# Designing a minibinder against adenylyl-sulfate kinase

A phenylalanine flanked by two lysines marks this site on adenylyl-sulfate kinase from Candidatus Pelagibacteraceae. Around it lie more aromatic and aliphatic side chains, mostly on helices. Every structure and outcome here came from computational prediction, and no binding was measured.

Target sequence: MKHRLIKNKGILFWITGYSGSGKTKISNKIKSFVEKKFGKTIVLSGDNFRQKFKINSYDKKSRIMLGNQYTNFLKIILDQKINIIFTVVGLYDQIRKYNVKKIDNYIEIFIDAKIKDIKINSKKMHYKKKQKNILGIDLKPELPKKSDITIKNNFKISTDQIARKIIDRLNKYEH

Starting binder, 79 residues: DEESKELEEKYKEFVRRVREFNDDDEEFKELVDFIQDILDDIKDNPGVAEAILDALALFFDKNQKKGGKKGRFRFRRRR

Predicted starting complex, target first:
Amino acid sequence: MKHRLIKNKGILFWITGYSGSGKTKISNKIKSFVEKKFGKTIVLSGDNFRQKFKINSYDKKSRIMLGNQYTNFLKIILDQKINIIFTVVGLYDQIRKYNVKKIDNYIEIFIDAKIKDIKINSKKMHYKKKQKNILGIDLKPELPKKSDITIKNNFKISTDQIARKIIDRLNKYEH
Amino acid sequence: DEESKELEEKYKEFVRRVREFNDDDEEFKELVDFIQDILDDIKDNPGVAEAILDALALFFDKNQKKGGKKGRFRFRRRR
Repeated sequence: MKHRLIKNKGILFWITGYSGSGKTKISNKIKSFVEKKFGKTIVLSGDNFRQKFKINSYDKKSRIMLGNQYTNFLKIILDQKINIIFTVVGLYDQIRKYNVKKIDNYIEIFIDAKIKDIKINSKKMHYKKKQKNILGIDLKPELPKKSDITIKNNFKISTDQIARKIIDRLNKYEH
Repeated sequence: DEESKELEEKYKEFVRRVREFNDDDEEFKELVDFIQDILDDIKDNPGVAEAILDALALFFDKNQKKGGKKGRFRFRRRR
């Protein structure tokens, strides 16, 4: 079912996972492939939106509301037949269920990295400071169970190798 | 040509609205730069650029209206 995409709509490549799981580096490494195979593609991130729009709420309700707002915003662009690679924590079922409902061409990519491995390998300061409302520490996530692509990241293989695995899976899609 | 003229008007109006709600020069510049970076990625298509600008304007409006009361605006909290 998800191997067939609607031609007149852009594709949303929703890259989800804990902060520090490698989402940003992976998104940048797959962009050229996505553009070559599927057409014009923009890379956007939830972290950049939070930074530029000064969105500092991180509780569960706020995360779900923001996730749905991202989806509504992205759909407007996707309806213009522009693909989007979007990186986001997005670890609540309500967010992903809303994506499935609202987005015609939705490809969910879960970068499955464990918090303990991230703490050892990440330079993200919020894991080293006792900041509140950190998913996987202060808030219990709802991890995706049936993402279209799931890649485990235990930091023993490079982000290039992870991107290659994603690219190989994306070759199965036809737009 | 008519599409480019309409796009420029929409961009000017969006920037004007952003300025009205951001008294801090640095915050204003950061948001405008972010918008320009997105638009620069979509350079040769005014129709696509217009749709993206509309999407950004909508996202800005929805996130500047956060509050606990139904229907209440919170845009005028900064001087």

The binder initially met the target through its second and third helices. Each candidate was made from the parent sequence, meaning the best design up to that point, and compared with it.

## 1. F21N and V48A

Neither binder F21, in helix 1, nor V48, in helix 3, had a steady target contact. The candidate ranked higher, and both changes were kept. N21 still made no lasting contact, while A48 grazed target I82. Such a small gain hardly explains the result, and neither change can be credited alone.

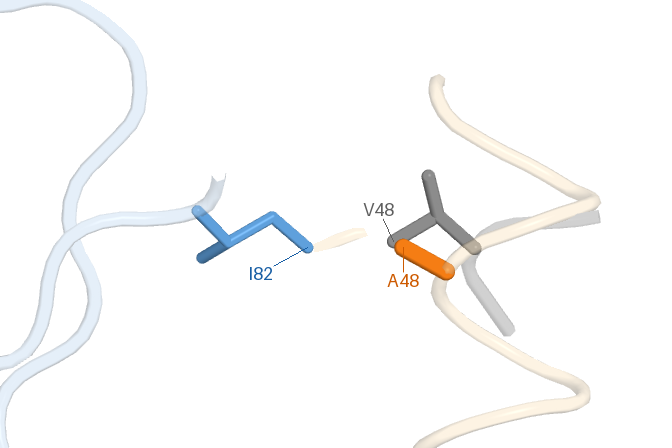
V48A near target I82, with the old side chain in gray, the new one in orange and target residues in blue. Only one of the repeated predictions is pictured each time, with dashes for its possible hydrogen bonds; a bond that most other predictions lack is treated as absent in the text.

## 2. A48L and I52W

In the binder's third helix, A48 grazed target I82 and I52 rested against target I77. Predicted affinity was far lower, and no reliable binding pose emerged. Both changes added bulk one turn apart, so crowding was a plausible cause, though either could have been responsible.

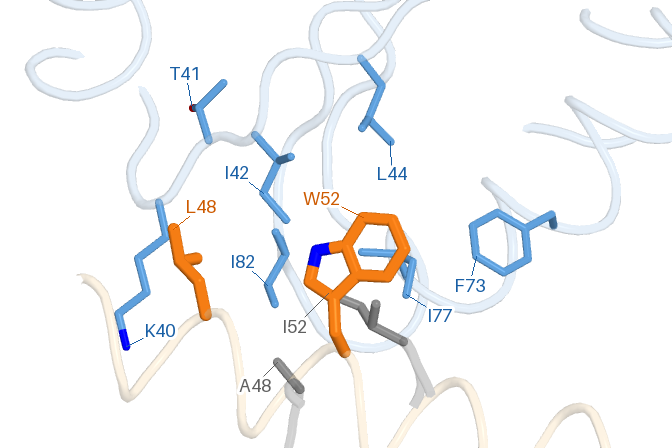
I52W and A48L among target residues including I42, L44, F73, I77 and I82.

## 3. I52L

Binder I52, lying against target I77, was replaced by its isomer leucine. This ranked higher and became the parent sequence. L52 reached target F73 as well as I77, and binder D41 gained a salt bridge to target K40. Leucine branches farther from the backbone and suits helices better, which probably helped it settle onto this hydrophobic patch.

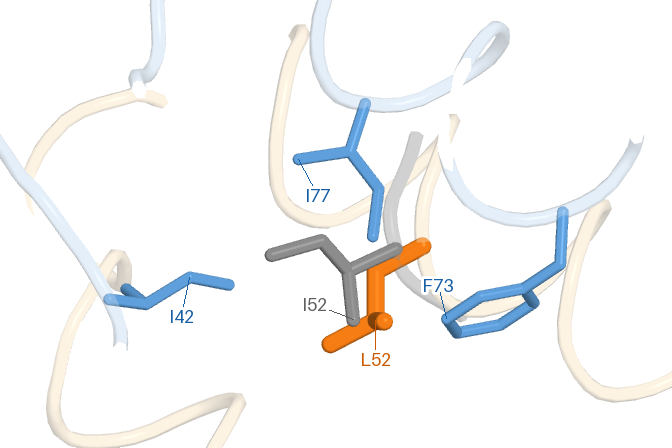
I52L beside target I42, F73 and I77.

## 4. A51V and K62N

Binder A51 sat against target Q80, and K62, farther along helix 3, against target Q69. The pair ranked lower. V51 touched target I76 instead, N62 only brushed Q69, and binder A48 lost target I82. Asparagine's shorter reach or valine's poorer fit in a helix could have contributed.

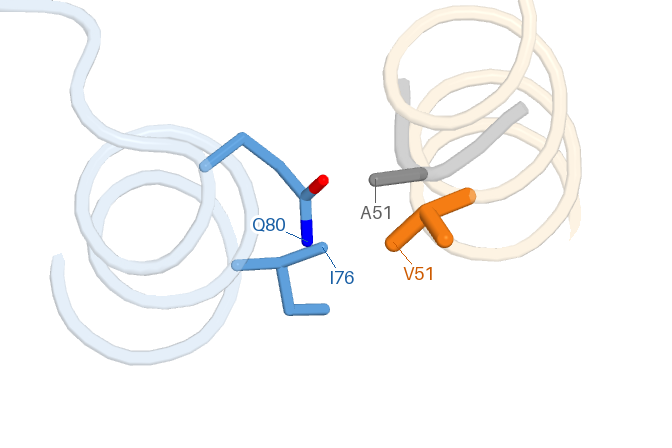
A51V with target I76 and Q80.

## 5. E30R

Binder E30, in helix 2, formed a salt bridge with target K54. With arginine there, predicted affinity was far lower. R30 placed a positive charge close to the lysine, so the likely cause was an attraction turned into a repulsion.

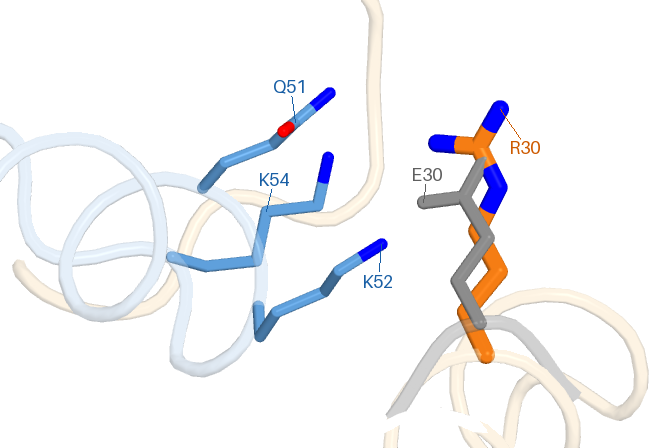
E30R near target Q51, K52 and K54.

## 6. F59Y

Binder F59, in helix 3, nestled among target F49, F53, I55, L66, Q69, Y70 and F73. The tyrosine candidate ranked far lower and had no dependable pose. Tyrosine adds only a hydroxyl, but this largely nonpolar pocket may have offered it neither room nor a hydrogen-bond partner.

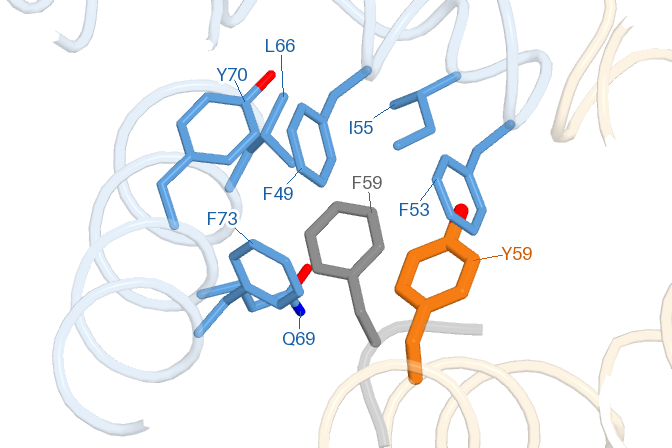
F59Y laid onto the earlier design's pose, among target F49, F53, I55, L66, Q69, Y70 and F73.

## 7. F59I

The same binder phenylalanine, in its pocket around target F49, F53 and F73, became isoleucine. Predicted affinity was far lower, and the model could not place the binder with confidence. Isoleucine is hydrophobic but smaller, and this parent sequence apparently relied on the ring's broad contact.

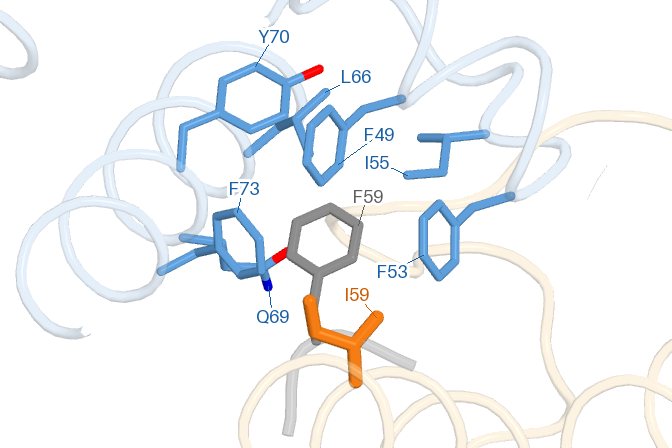
F59I laid onto the earlier design's pose, in the pocket including target F49, F53, Y70 and F73.

## 8. N22F and A55E

Binder N22, in a loop, had no persistent target contact, while A55, in helix 3, lay against target F73 and I76. Together the changes ranked higher and were carried forward.

F22 now covered target F53 and K54, and E55 kept alanine's partners. The salt bridge to K54 passed from binder E30 to E27. Binder F34 took over target L44 from I38, binder I35 reached F53, and D41 lost its backbone hydrogen bond to target K40. Extra nonpolar burial by F22 was a plausible benefit, but it was not tested alone.

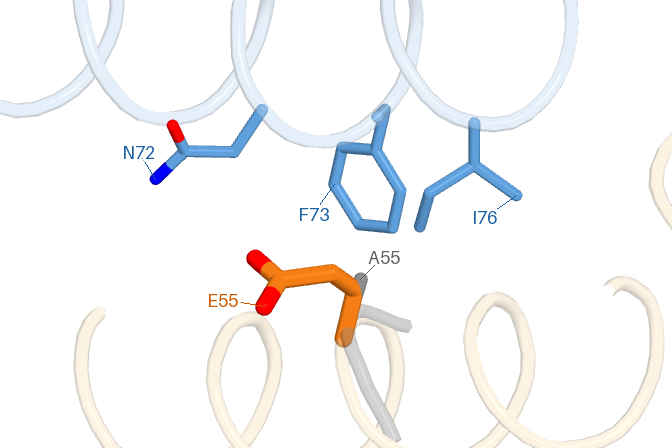
A55E near target N72, F73 and I76, with the old binder laid onto the new pose.

## 9. D41T, E55Q and L56V

Binder D41, in helix 2, touched target I42 and formed a salt bridge with K40. In helix 3, E55 lay on target F73 and I76, and L56 on target F53 and F73. Predicted affinity was higher, making this the parent sequence.

T41 only skimmed target K40, I42 and I82. Q55 added target N72, while V56 kept only F53. Binder I35 gained target F73, I38 regained L44, and F59 picked up F49 again. Better overall packing may have outweighed the lost salt bridge, though the individual contributions were unclear.

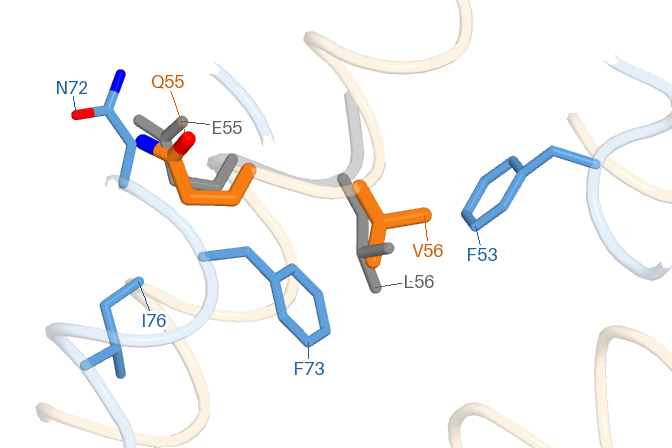
E55Q and L56V with target F53, N72, F73 and I76.

## 10. T41V and F59I

Binder T41 skimmed target K40, I42 and I82, while F59 filled the pocket of target F49, F53, I55, Q69, Y70 and F73. The candidate ranked about level, so the parent sequence stayed.

V41 rested on target I82, and I59 retained only F53 and Q69. Binder F34 lost target N48, and I35 lost F53. The contacts did not explain why isoleucine was tolerated here and not in candidate 7. Perhaps the intervening changes had made the interface less dependent on one ring.

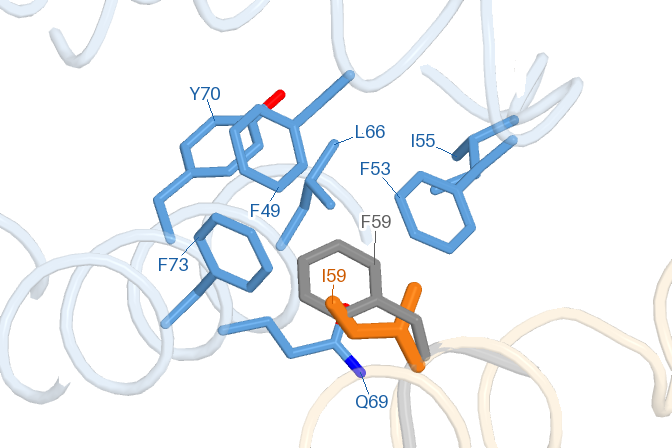
F59I in the pocket including target F49, F53, Q69, Y70 and F73.

## 11. A48L and Q55E

Binder A48 now lay against target Q80, and Q55 against target N72, F73 and I76. This combination ranked far lower. L48 touched I76 as well as Q80, E55 lost N72, and binder F59 lost F73. The larger leucine may have nudged helix 3 out of position, although this candidate alone could not separate the two changes.

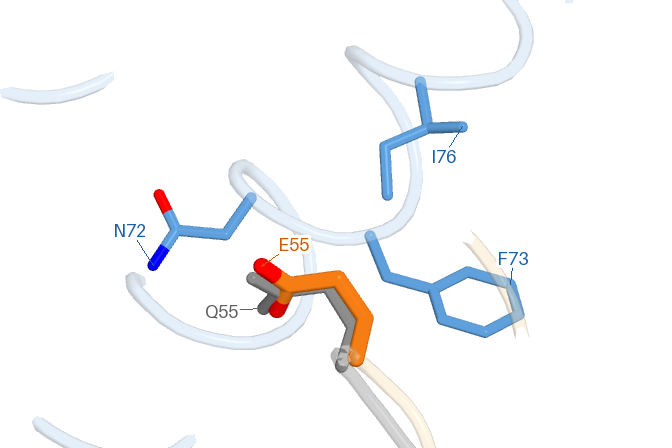
Q55E beside target N72, F73 and I76.

## 12. T41V

Binder T41, lightly touching target K40, I42 and I82, was changed on its own. Predicted affinity was essentially unchanged, and threonine stayed. V41 sat more firmly on target I42 and I82, but swapping a hydroxyl for a methyl evidently mattered little. That also made valine an unlikely rescuer of F59I in candidate 10.

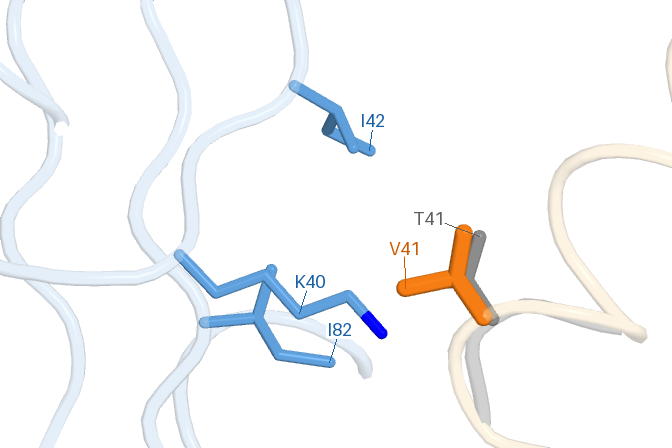
T41V near target K40, I42 and I82.

## 13. Q55E

Binder Q55, against target N72, F73 and I76, was the only residue changed. The ranking held about steady, and glutamine remained. E55 kept the same partners, suggesting that the similar shape mattered more than charge. This pointed to A48L, alone or in combination, as the trouble in candidate 11.

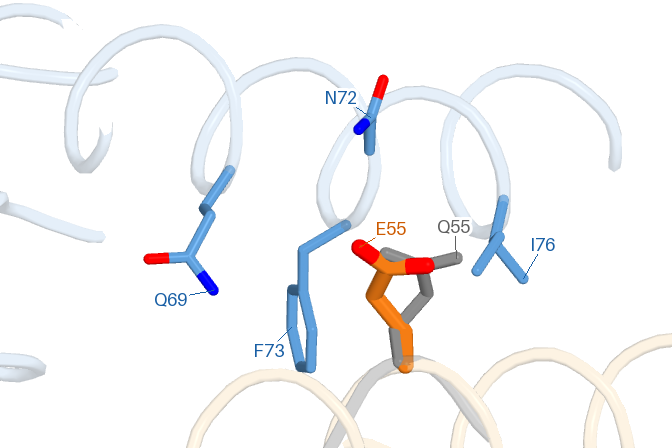
Q55E with target Q69, N72, F73 and I76.

## 14. I35P and K62D

Binder I35, within helix 2, contacted target F53 and F73, and binder K62 contacted target Q69. Predicted affinity fell far lower, with no trustworthy pose. Proline cannot donate a backbone hydrogen bond and may have distorted the helix, but a contribution from K62D could not be excluded.

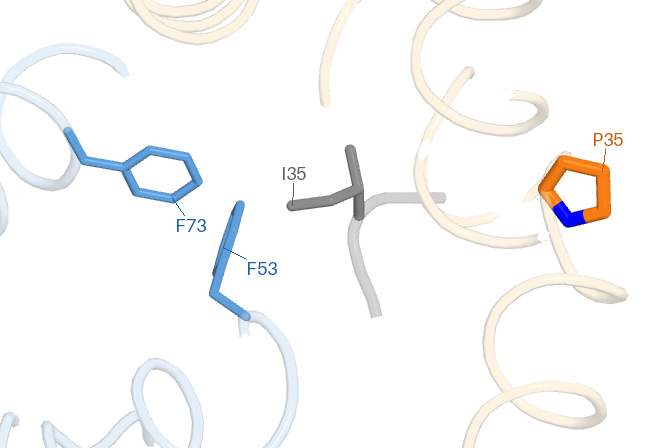
I35P laid onto the earlier design's pose, beside target F53 and F73.

## 15. I38F

Binder I38, in helix 2, lay against target L44, F73 and I77. Phenylalanine ranked much the same and was not adopted. F38 kept those partners, and binder Q64 gained a hydrogen bond to the backbone of target F53. The patch seemed to accept a larger hydrophobic residue without rewarding it.

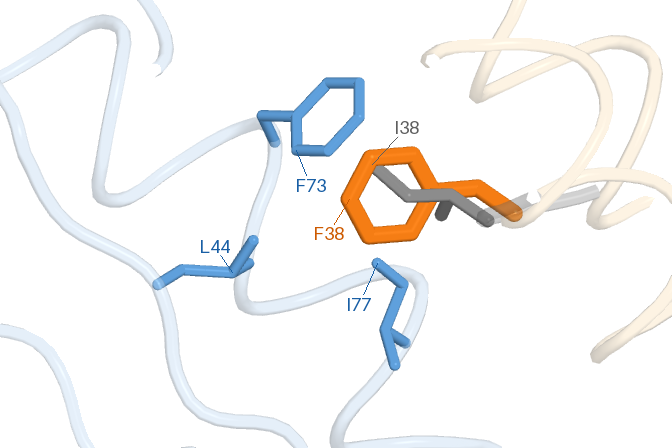
I38F against target L44, F73 and I77.

## 16. V56L, L58I and N63H

In binder helix 3, V56 touched target F53, and L58 made a backbone hydrogen bond to target Q69. Binder N63 rested on target I55 and also hydrogen-bonded to Q69. Predicted affinity barely moved, leaving the parent sequence in place.

L56 switched to target F73, I58 had no steady contact, and H63 preserved asparagine's interactions. Binder F34 gained target F53 as F22 lost it, binder T41 settled on target I42, and binder I35 and I38 lost F73. The gains and losses may have cancelled.

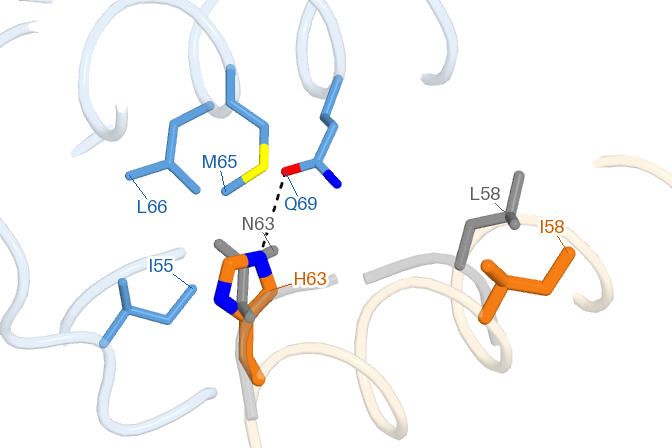
N63H and L58I near target I55, M65, L66 and Q69.

## 17. E30W and A51N

Binder E30 by now only brushed target Q51 and K52, while binder A51 rested on target I76. The candidate ranked far lower and adopted a different pose. W30 lay on target F49, K52 and F53, and N51 just reached target Q80. Tryptophan may have competed for surface already covered by other binder residues, or asparagine may have suited I76 poorly.

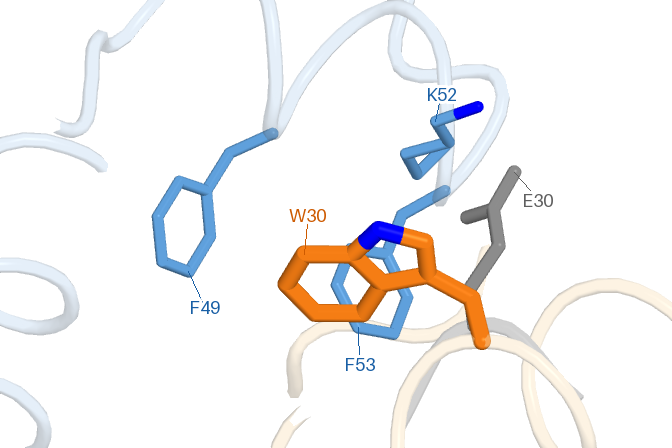
E30W near target F49, K52 and F53, with the old binder laid onto the new pose.

## What the predictions favor

Candidate 9 was the best design overall. It ranked far higher than the start, had a confidently predicted interface, and carried F21N, N22F, D41T, V48A, I52L, A55Q and L56V.

Final sequence: DEESKELEEKYKEFVRRVRENFDDDEEFKELVDFIQDILDTIKDNPGAAEALLDQVALFFDKNQKKGGKKGRFRFRRRR

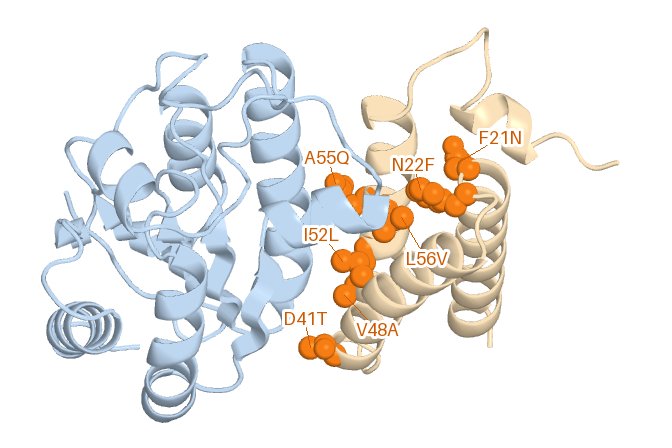
The final complex, with the target in pale blue, the binder in pale orange and side chains that differ from the start as orange spheres.

The predictions favored hydrophobic coverage centered on target F53 and F73. Binder F22, L31, I35, V56, F59 and F60 surrounded F53, while F34 and I38 covered target L44. Leucine beat isoleucine at binder position 52, beside target F73 and I77. Phenylalanine was the dependable choice at 59: tyrosine ranked far lower, and isoleucine was tolerated only in a later parent sequence.

Around that core, the modelled interface paired acidic binder E27 with target K54, and polar binder N45 and N63 with target Q80 and Q69. There was some latitude in the binder, which accepted threonine or valine at 41, glutamine or glutamate at 55, and isoleucine or phenylalanine at 38.

The predictions argued against positive charge at binder position 30, near target K54. More tentatively, since these changes came in pairs, they favored keeping alanine at 48 and 51 and lysine at 62, and avoiding tryptophan at 30 or 52 and proline within helix 2.